# An antibody Fv against a response regulator receiver domain

The surface covered by this antibody centered on an exposed loop, with a proline and a glycine set among aspartates. Neighboring helices and loops added arginines, more acidic side chains and small nonpolar patches. It belonged to a response regulator receiver domain-containing protein from Alphaproteobacteria. None of these binders was made or tested, and all structures and outcomes are predictions.

Target sequence: MASDQKGDGALAKRVLLIEDEPNIIEALSFILSRAGYTVHTHEDGTTAMDKIRNQRPDMILLDVMLPGRSGFDILRDLRADPGTSDLPVMMLTARGQAKDRALAEALGADQFMTKPFANDEVCAQVRAMIGA

Starting Fv: VH: QVQLVQSGAEVKKPGASVKVSCKASGYTINNYRINWMRQAPGQGLEWMGWIKTFGGKTTYADKFQGRVTFTLDTSISTAYMELSRLRSDDTAVYYCARGMRLDDEENYEKWGQGTLVTVSS VL: DVVMTQSPLSLPVTLGQPASISCRSSQSLVISEDITSLHWYLQKPGQSPQLLIYLVSNRAWGVPDRFSGSGSGTDFTLKISRVEAEDVGVYYCMQLINMIMTFGQGTKLEIK

The two are predicted to dock like this:
């Protein structure tokens, strides 16, 4: 079965999905994995920074509403640490309001999407942010 | 090997503009934020702002607001800083730098070699 | 606006002896319980600056263990346990809050 040849330097981009809703986790993991990304998931806001540092993602999909710590608090920590301050971040939130978008931008999010969202739209934005 | 290579030194007259380039190699520039700094002779480092490679959004330090513009050409992996209405106190070495994502060799912070801009009559 | 103040601004040191540089910020640099956004850079003669210490006390990639950082809130210190010739240069503290980089004035370390 090993006749498919891939170059040793062709590495899939890594996406870390920080989200606690099972249906969203399943849908985004499936769609992004089929798009060629390596997807890891994490559900607990209190341990999210440790996961980010250990998993070393190419970008983060970050839900605002998480057990333990909010996504906004995690974003603030990411941007204050030179070791993570340049990581691409897309914020995912329930029914966005102008002030939630403004806060995400002020804290340094690269993109913001409200739930419910089209899964293909999220995948297209991930491709735009980090390529294939 | 990740590198940021800046354009060569420039001599300008007061009132002119200068455009410094910063070409990335060894990585795709569209995945990182680029910061711009400057350093006047015998002086310390001064942050000028940054540009996000995704979307091209910019933030400029208040001191430079209205005189500086950051741009990107992702097709040639190059960031640009343009400073207008130059004054003699704009004489400095200008640096581009990409941010660190992880503390390892591949993702470590990188600075360009610097570009001396001299503003004199 | 955060102001970063270093002392001393000039630091002549005998080779092999320890060195210490202070940095004070006008505001607390504490972001959260685990994150204090104070970092140190070294600019060697004729070179671009390089990250030396981040988040108060973490040595950046490739930095030897004779460098250490400490401090809290608004007062921070960089120490070199034994100065070597390659340590000559200008040391800057830097804060990174709201993605704005603010540098101290610099401390020029020289071998006397």
């Amino acid at each position: 079965m090993a006749s498919d040849q891939k170059g040793d330097g062709a590495l899939a981009k890594r996406v870390l999905l920080i989200e606690d809703e099972p249906n969203i986790i399943e849908a985004l993991s499936f769609i992004l994995s089929r798009a060629g990304y390596t997807v890891h998931t994490h559900e607990d806001g209190t341990t999210a920074m440790d996961k980010i540092r250990n998993q070393r993602p190419d970008m983060i999909l970050l839900d605002v509403m998480l057990p333990g710590r909010s996504g906004f608090d995690i974003l603030r920590d990411l941007r204050a640490d030179p070791g993570t301050s340049d990581l691409p971040v897309m914020m995912l939130t329930a029914r966005g309001q102008a002030k939630d978008r403004a806060l995400a931008e002020a804290l340094g999010a690269d993109q913001f999407m409200t739930k419910p969202f089209a899964n293909d739209e999220v995948c297209a934005q991930v491709r735009a942010m980090i390529g294939a | 090997q990740v590198q940021l290579v800046q354009s060569g030194a420039e001599v300008k007259k007061p009132g002119a503009s200068v455009k410094v380039s910063c070409k990335a190699s060894g990585y795709t520039i569209n995945n990182y934020r680029i910061n711009w700094m400057r350093q006047a002779p015998g002086q310390g480092l001064e942050w000028m702002g940054w540009i996000k490679t995704f979307g091209g959004k910019t933030t400029y330090a208040d001191k430079f607001q209205g005189r500086v513009t950051f741009t990107l050409d992702t097709s040639i992996s190059t960031a640009y800083m343009e400073l207008s209405r130059l004054r003699s106190d704009d004489t400095a070495v200008y640096y581009c730098a990409r941010g660190m994502r992880l503390d390892d060799e591949e993702n470590y912070e990188k600075w360009g070699q610097g570009t001396l801009v001299t503003v004199s009559s | 606006d955060v102001v970063m103040t270093q002392s001393p601004l000039s630091l002549p040191v005998t080779l092999g002896q320890p060195a210490s540089i202070s940095c004070r910020s006008s505001q607390s640099l504490v972001i959260s319980e685990d994150i204090t956004s104070l970092h140190w850079y070294l600019q060697k003669p004729g070179q671009s600056p390089q990250l030396l210490i981040y988040l108060v006390s973490n040595r950046a990639w490739g930095v030897p263990d004779r460098f250490s950082g400490s401090g809290s809130g608004t007062d921070f210190t960089l120490k070199i346990s034994r100065v070597e010739a390659e340590d000559v240069g200008v040391y800057y503290c830097m804060q990174l809050i709201n993605m704005i980089m603010t540098f101290g004035q610099g401390t020029k370390l020289e071998i006397k």

Binder residues carry H: for the heavy chain or L: for the light chain, and target residues have no prefix. Numbering is sequential along each chain and follows no antibody scheme. Each variant made one replacement in the parent, meaning the best design up to that point.

1. H:Y32H, in CDR-H1, improved the modelled interface. The tyrosine had rested against D86 in the target's central loop. Histidine kept that contact and added a hydrogen bond to the same aspartate. Its smaller ring holds hydrogen-bond donors closer to the backbone than a tyrosine hydroxyl, which probably suited the distance to D86. This variant became the parent.

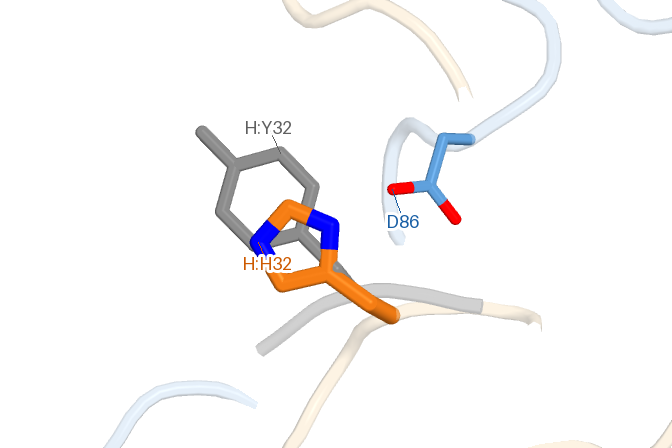
H:Y32H beside D86, with the old side chain in gray, the new one in orange and the target in blue. These views use one predicted model apiece and draw its polar contacts as dashes; the text follows the consensus of the predictions, so the two can differ.

2. At the next CDR-H1 position, H:R33K brought a large predicted loss. Despite lying near the positive R79, the arginine had formed a salt bridge with D110 and a hydrogen bond to the backbone of S85, while its own backbone bonded to D86. The lysine variant could not be placed reliably on the target. Positive charge alone was apparently insufficient, perhaps because lysine lacks the broad guanidinium group that lets arginine engage several partners at once.

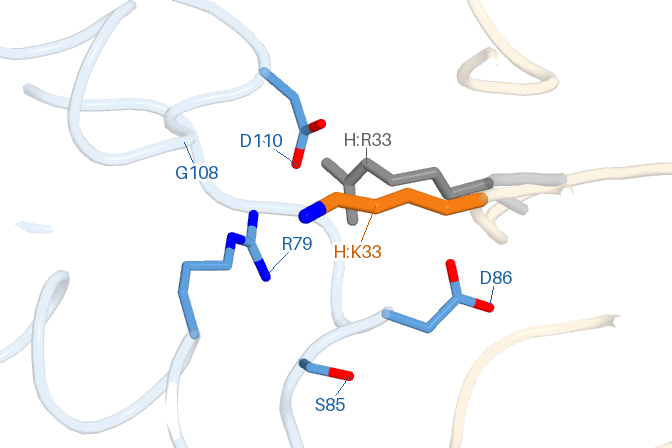
H:R33K laid onto the parent's pose, with R79, S85, D86 and D110.

3. The modelled interaction got weaker with H:R101Y in CDR-H3. Arginine had lain against D86 and P88, holding D86 through a salt bridge and a hydrogen bond to its backbone. Tyrosine settled against R56, T84 and L87 instead. Nearby, H:H32 lost its hold on D86 and H:R33 lost its backbone bond to it. New contacts from H:R33 to S85 and D86, and from the H:G99 backbone to D86, seemingly could not make up for the disrupted network, and the arginine stayed.

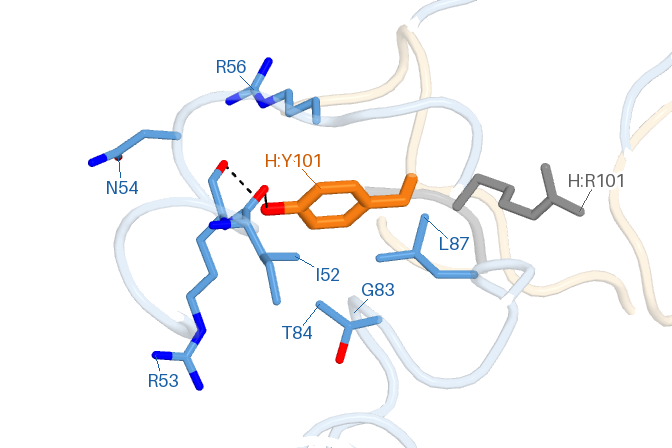
H:R101Y with surrounding target residues, including R56, T84 and L87.

4. L:N98F, in CDR-L3, made the Fv less likely to bind, by the model. The asparagine had no consistent contact with the target, whereas phenylalanine reached L107. Elsewhere, however, H:R101 lost its packing and salt bridge with D86, and L:S37 no longer pressed against A80. The bulky ring may have shifted the binder, gaining a peripheral contact at the expense of central ones.

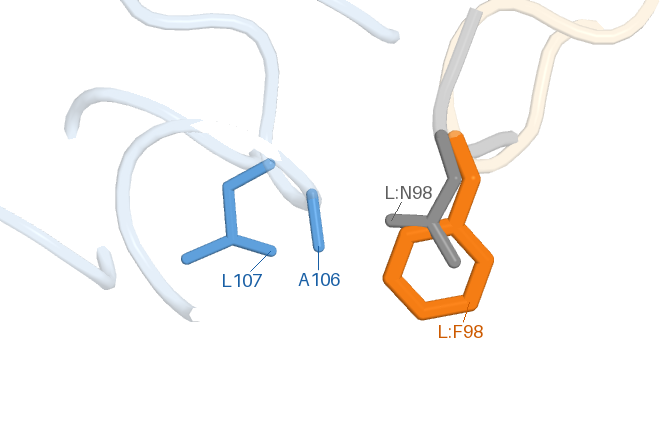
L:N98F next to A106 and L107.

5. The neighboring replacement L:M99N left the modelled interface about as good as before. Methionine had leaned on R79 and G108, and asparagine exchanged that for a hydrogen bond to the backbone of L107. The bond from H:R33 to the S85 backbone disappeared, as did one between the backbones of H:L102 and G83. Gains and losses appeared to balance, and the parent kept its methionine.

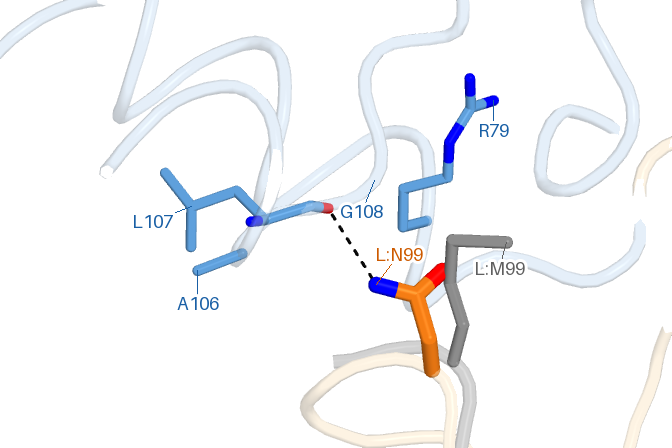
L:M99N with R79, A106, L107 and G108.

6. With L:S37W in CDR-L1, the modelled interface deteriorated sharply. Serine had sat close against A80 and hydrogen-bonded to its backbone. With tryptophan, no dependable binding arrangement emerged. A serine that near the target's main chain probably left too little room for a large double ring.

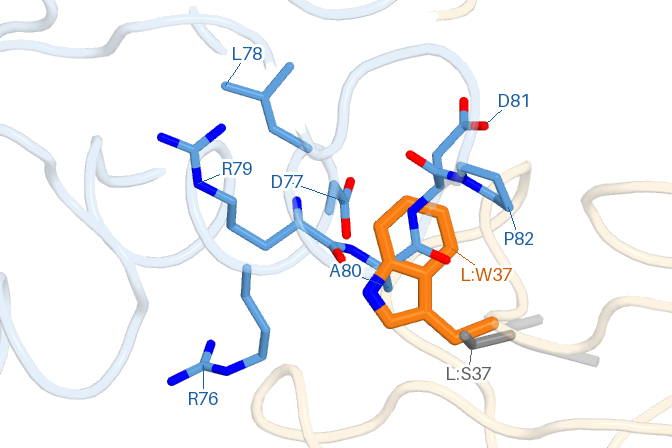
L:S37W superimposed on the parent's pose, alongside the target stretch from R76 to P82.

7. H:R33Y made the modelled interaction much weaker. The replacement removed the side chain that linked CDR-H1 to D110 and the S85 backbone, and the binder's position became uncertain. Tyrosine is large and can donate a hydrogen bond, but it cannot form a salt bridge with aspartate. Together with the lysine result, this suggested that the site needed arginine's shape as well as its charge.

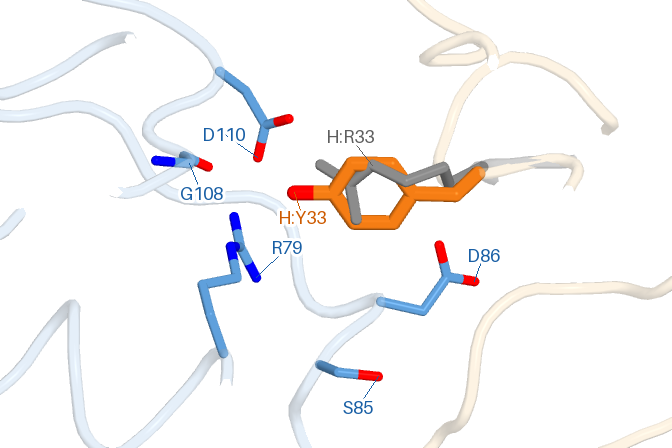
H:R33Y laid onto the parent's pose, among R79, S85, D86 and D110.

8. A large predicted loss followed H:F54G in CDR-H2. The phenylalanine ring had covered D110 and M129, and without it the model found no convincing complex. Glycine offers no side chain for packing and also makes a loop more flexible. Either effect could have contributed, and this variant did not separate them.

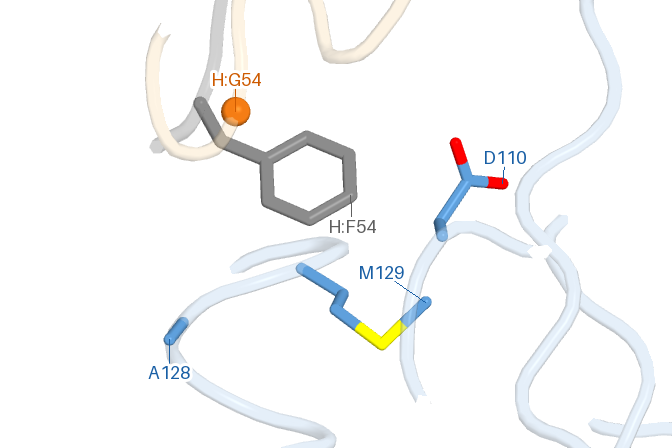
H:F54G superimposed on the parent's pose, with D110, A128 and M129.

9. H:K57R, also in CDR-H2, made little difference to predicted binding. Lysine had only grazed E105, and arginine did the same. Exchanging one long, positive side chain for another probably mattered little at so loose a contact. The lysine was retained.

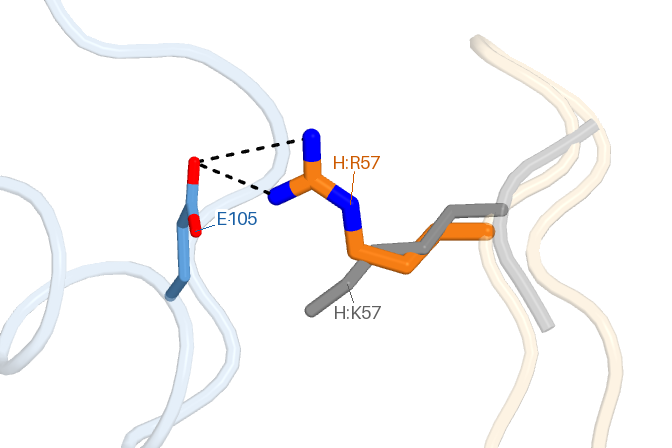
H:K57R near E105.

10. H:R33D left the Fv far less likely to bind, by the model. In place of the arginine that had reached S85 and D110 stood a short, negative side chain, and no reliable placement was found. Aspartate might have looked like a partner for R79, but it would also have faced the acidic D86 and D110. The simplest reading of the lysine, tyrosine and aspartate variants was that none could reproduce arginine's interactions.

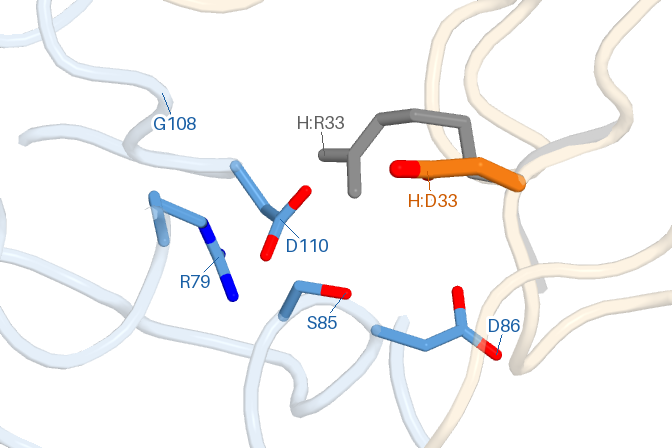
H:R33D laid onto the parent's pose, with R79, S85, D86 and D110 around it.

11. The modelled interface deteriorated greatly with L:L96R in CDR-L3. Leucine had supplied a nonpolar surface for A80 and P82, while the arginine variant had no trustworthy binding geometry. A longer, charged side chain would probably have been hard to fit against alanine and proline, and the nearby R79 may have added repulsion.

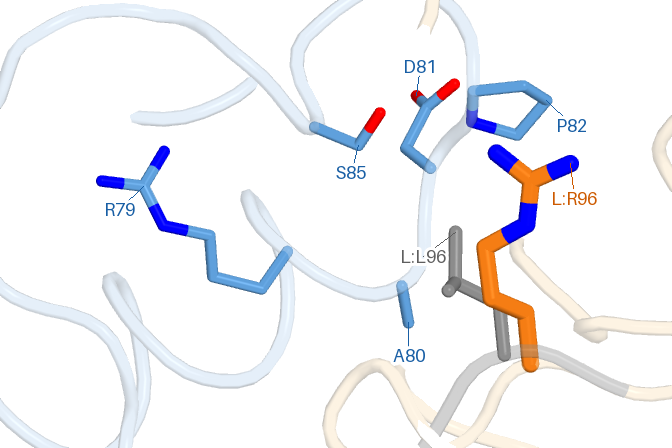
L:L96R with R79, A80, D81, P82 and S85.

12. L:S37F, back in CDR-L1, caused a large predicted loss. Phenylalanine had no hydroxyl to replace serine's hydrogen bond to the A80 backbone, and the model could not settle on a complex. As with tryptophan, crowding was a plausible cause, although both replacements added bulk and removed the hydroxyl at the same time.

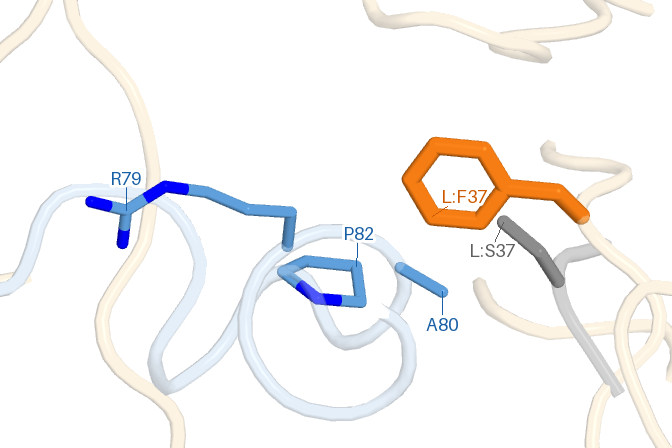
L:S37F beside R79, A80 and P82.

13. With L:Y54R, in the framework just before CDR-L2, the modelled interaction got much stronger. Tyrosine had simply rested on P82. Arginine preserved that contact, extended it to G83 and formed a salt bridge with D81, while a hydrogen bond appeared between the backbones of H:M100 and S85. The new charge lay close to R53, but the fuller grip on the central loop apparently outweighed any repulsion. This variant became the parent.

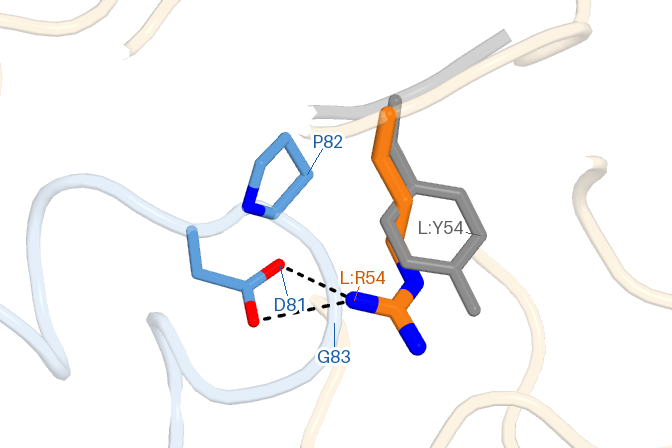
L:Y54R with D81, P82 and G83.

14. Predicted binding held roughly level after H:L102N in CDR-H3. Leucine and asparagine both lay against R56, and both made a main-chain hydrogen bond with the backbone of G83. The side chains are similar in size, and that bond required neither of them, which could explain the tolerance. The parent kept its leucine.

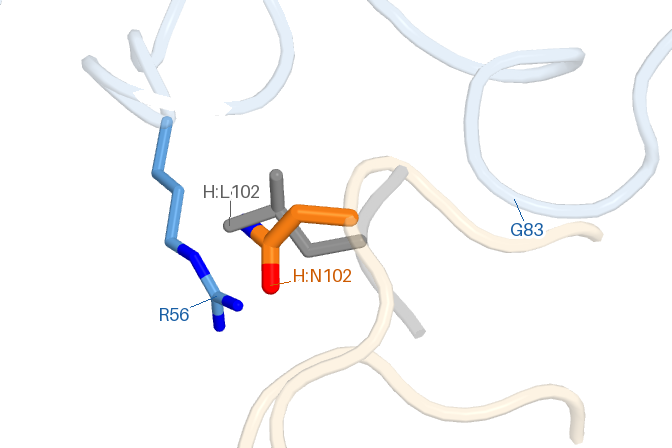
H:L102N next to R56 and G83.

15. H:D103N, one position further along CDR-H3, gave a predicted gain. Aspartate had only brushed G83, whereas asparagine packed against R56 and hydrogen-bonded to its backbone. Unlike a carboxylate, an amide can donate a hydrogen bond to a backbone carbonyl, a likely reason for the preference. H:M100 lost its backbone bonds with S85 and D86, and H:R101 lost contact with L87, but the balance was favorable and the replacement was carried forward.

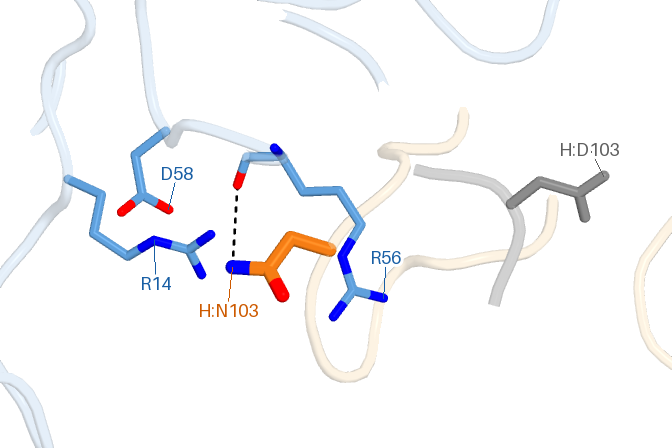
H:D103N with R14, R56 and D58, the earlier binder laid onto the variant's pose.

The best design combined H:Y32H, L:Y54R and H:D103N. Its interface was predicted with confidence, and by the model it was far more likely to bind than the starting Fv.

Final Fv: VH: QVQLVQSGAEVKKPGASVKVSCKASGYTINNHRINWMRQAPGQGLEWMGWIKTFGGKTTYADKFQGRVTFTLDTSISTAYMELSRLRSDDTAVYYCARGMRLNDEENYEKWGQGTLVTVSS VL: DVVMTQSPLSLPVTLGQPASISCRSSQSLVISEDITSLHWYLQKPGQSPQLLIRLVSNRAWGVPDRFSGSGSGTDFTLKISRVEAEDVGVYYCMQLINMIMTFGQGTKLEIK

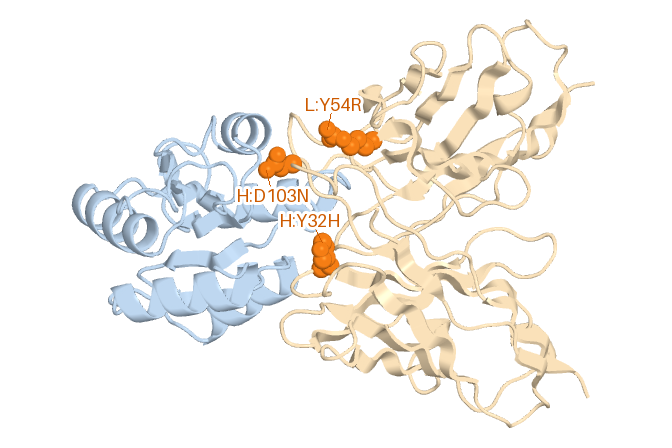
The whole final complex, with the target in pale blue, the binder in pale orange and the side chains that differ from the start as orange spheres.

The predictions favored a binder that gripped the whole stretch from A80 to D86. At the D86 end, they preferred histidine to tyrosine at H:32, and arginines at H:33 and H:101, both of which reached the target's backbone. At the other end, they favored a small hydrogen-bonding serine at L:37 against A80, a nonpolar leucine at L:96 against A80 and P82, and an arginine at L:54 to pair with D81. On the flanks, they favored an aromatic ring at H:54 over D110 and M129, and a neutral amide at H:103 beside R56.

H:57, H:102 and L:99 each tolerated the one alternative tried. The changes to avoid, by the model, were replacing H:R33, even with lysine, putting large rings at L:37, introducing arginine at L:96 and stripping the side chain from H:54. Aromatic replacements at H:101 and L:98 carried smaller predicted costs, each making new contacts while loosening the hold on D86.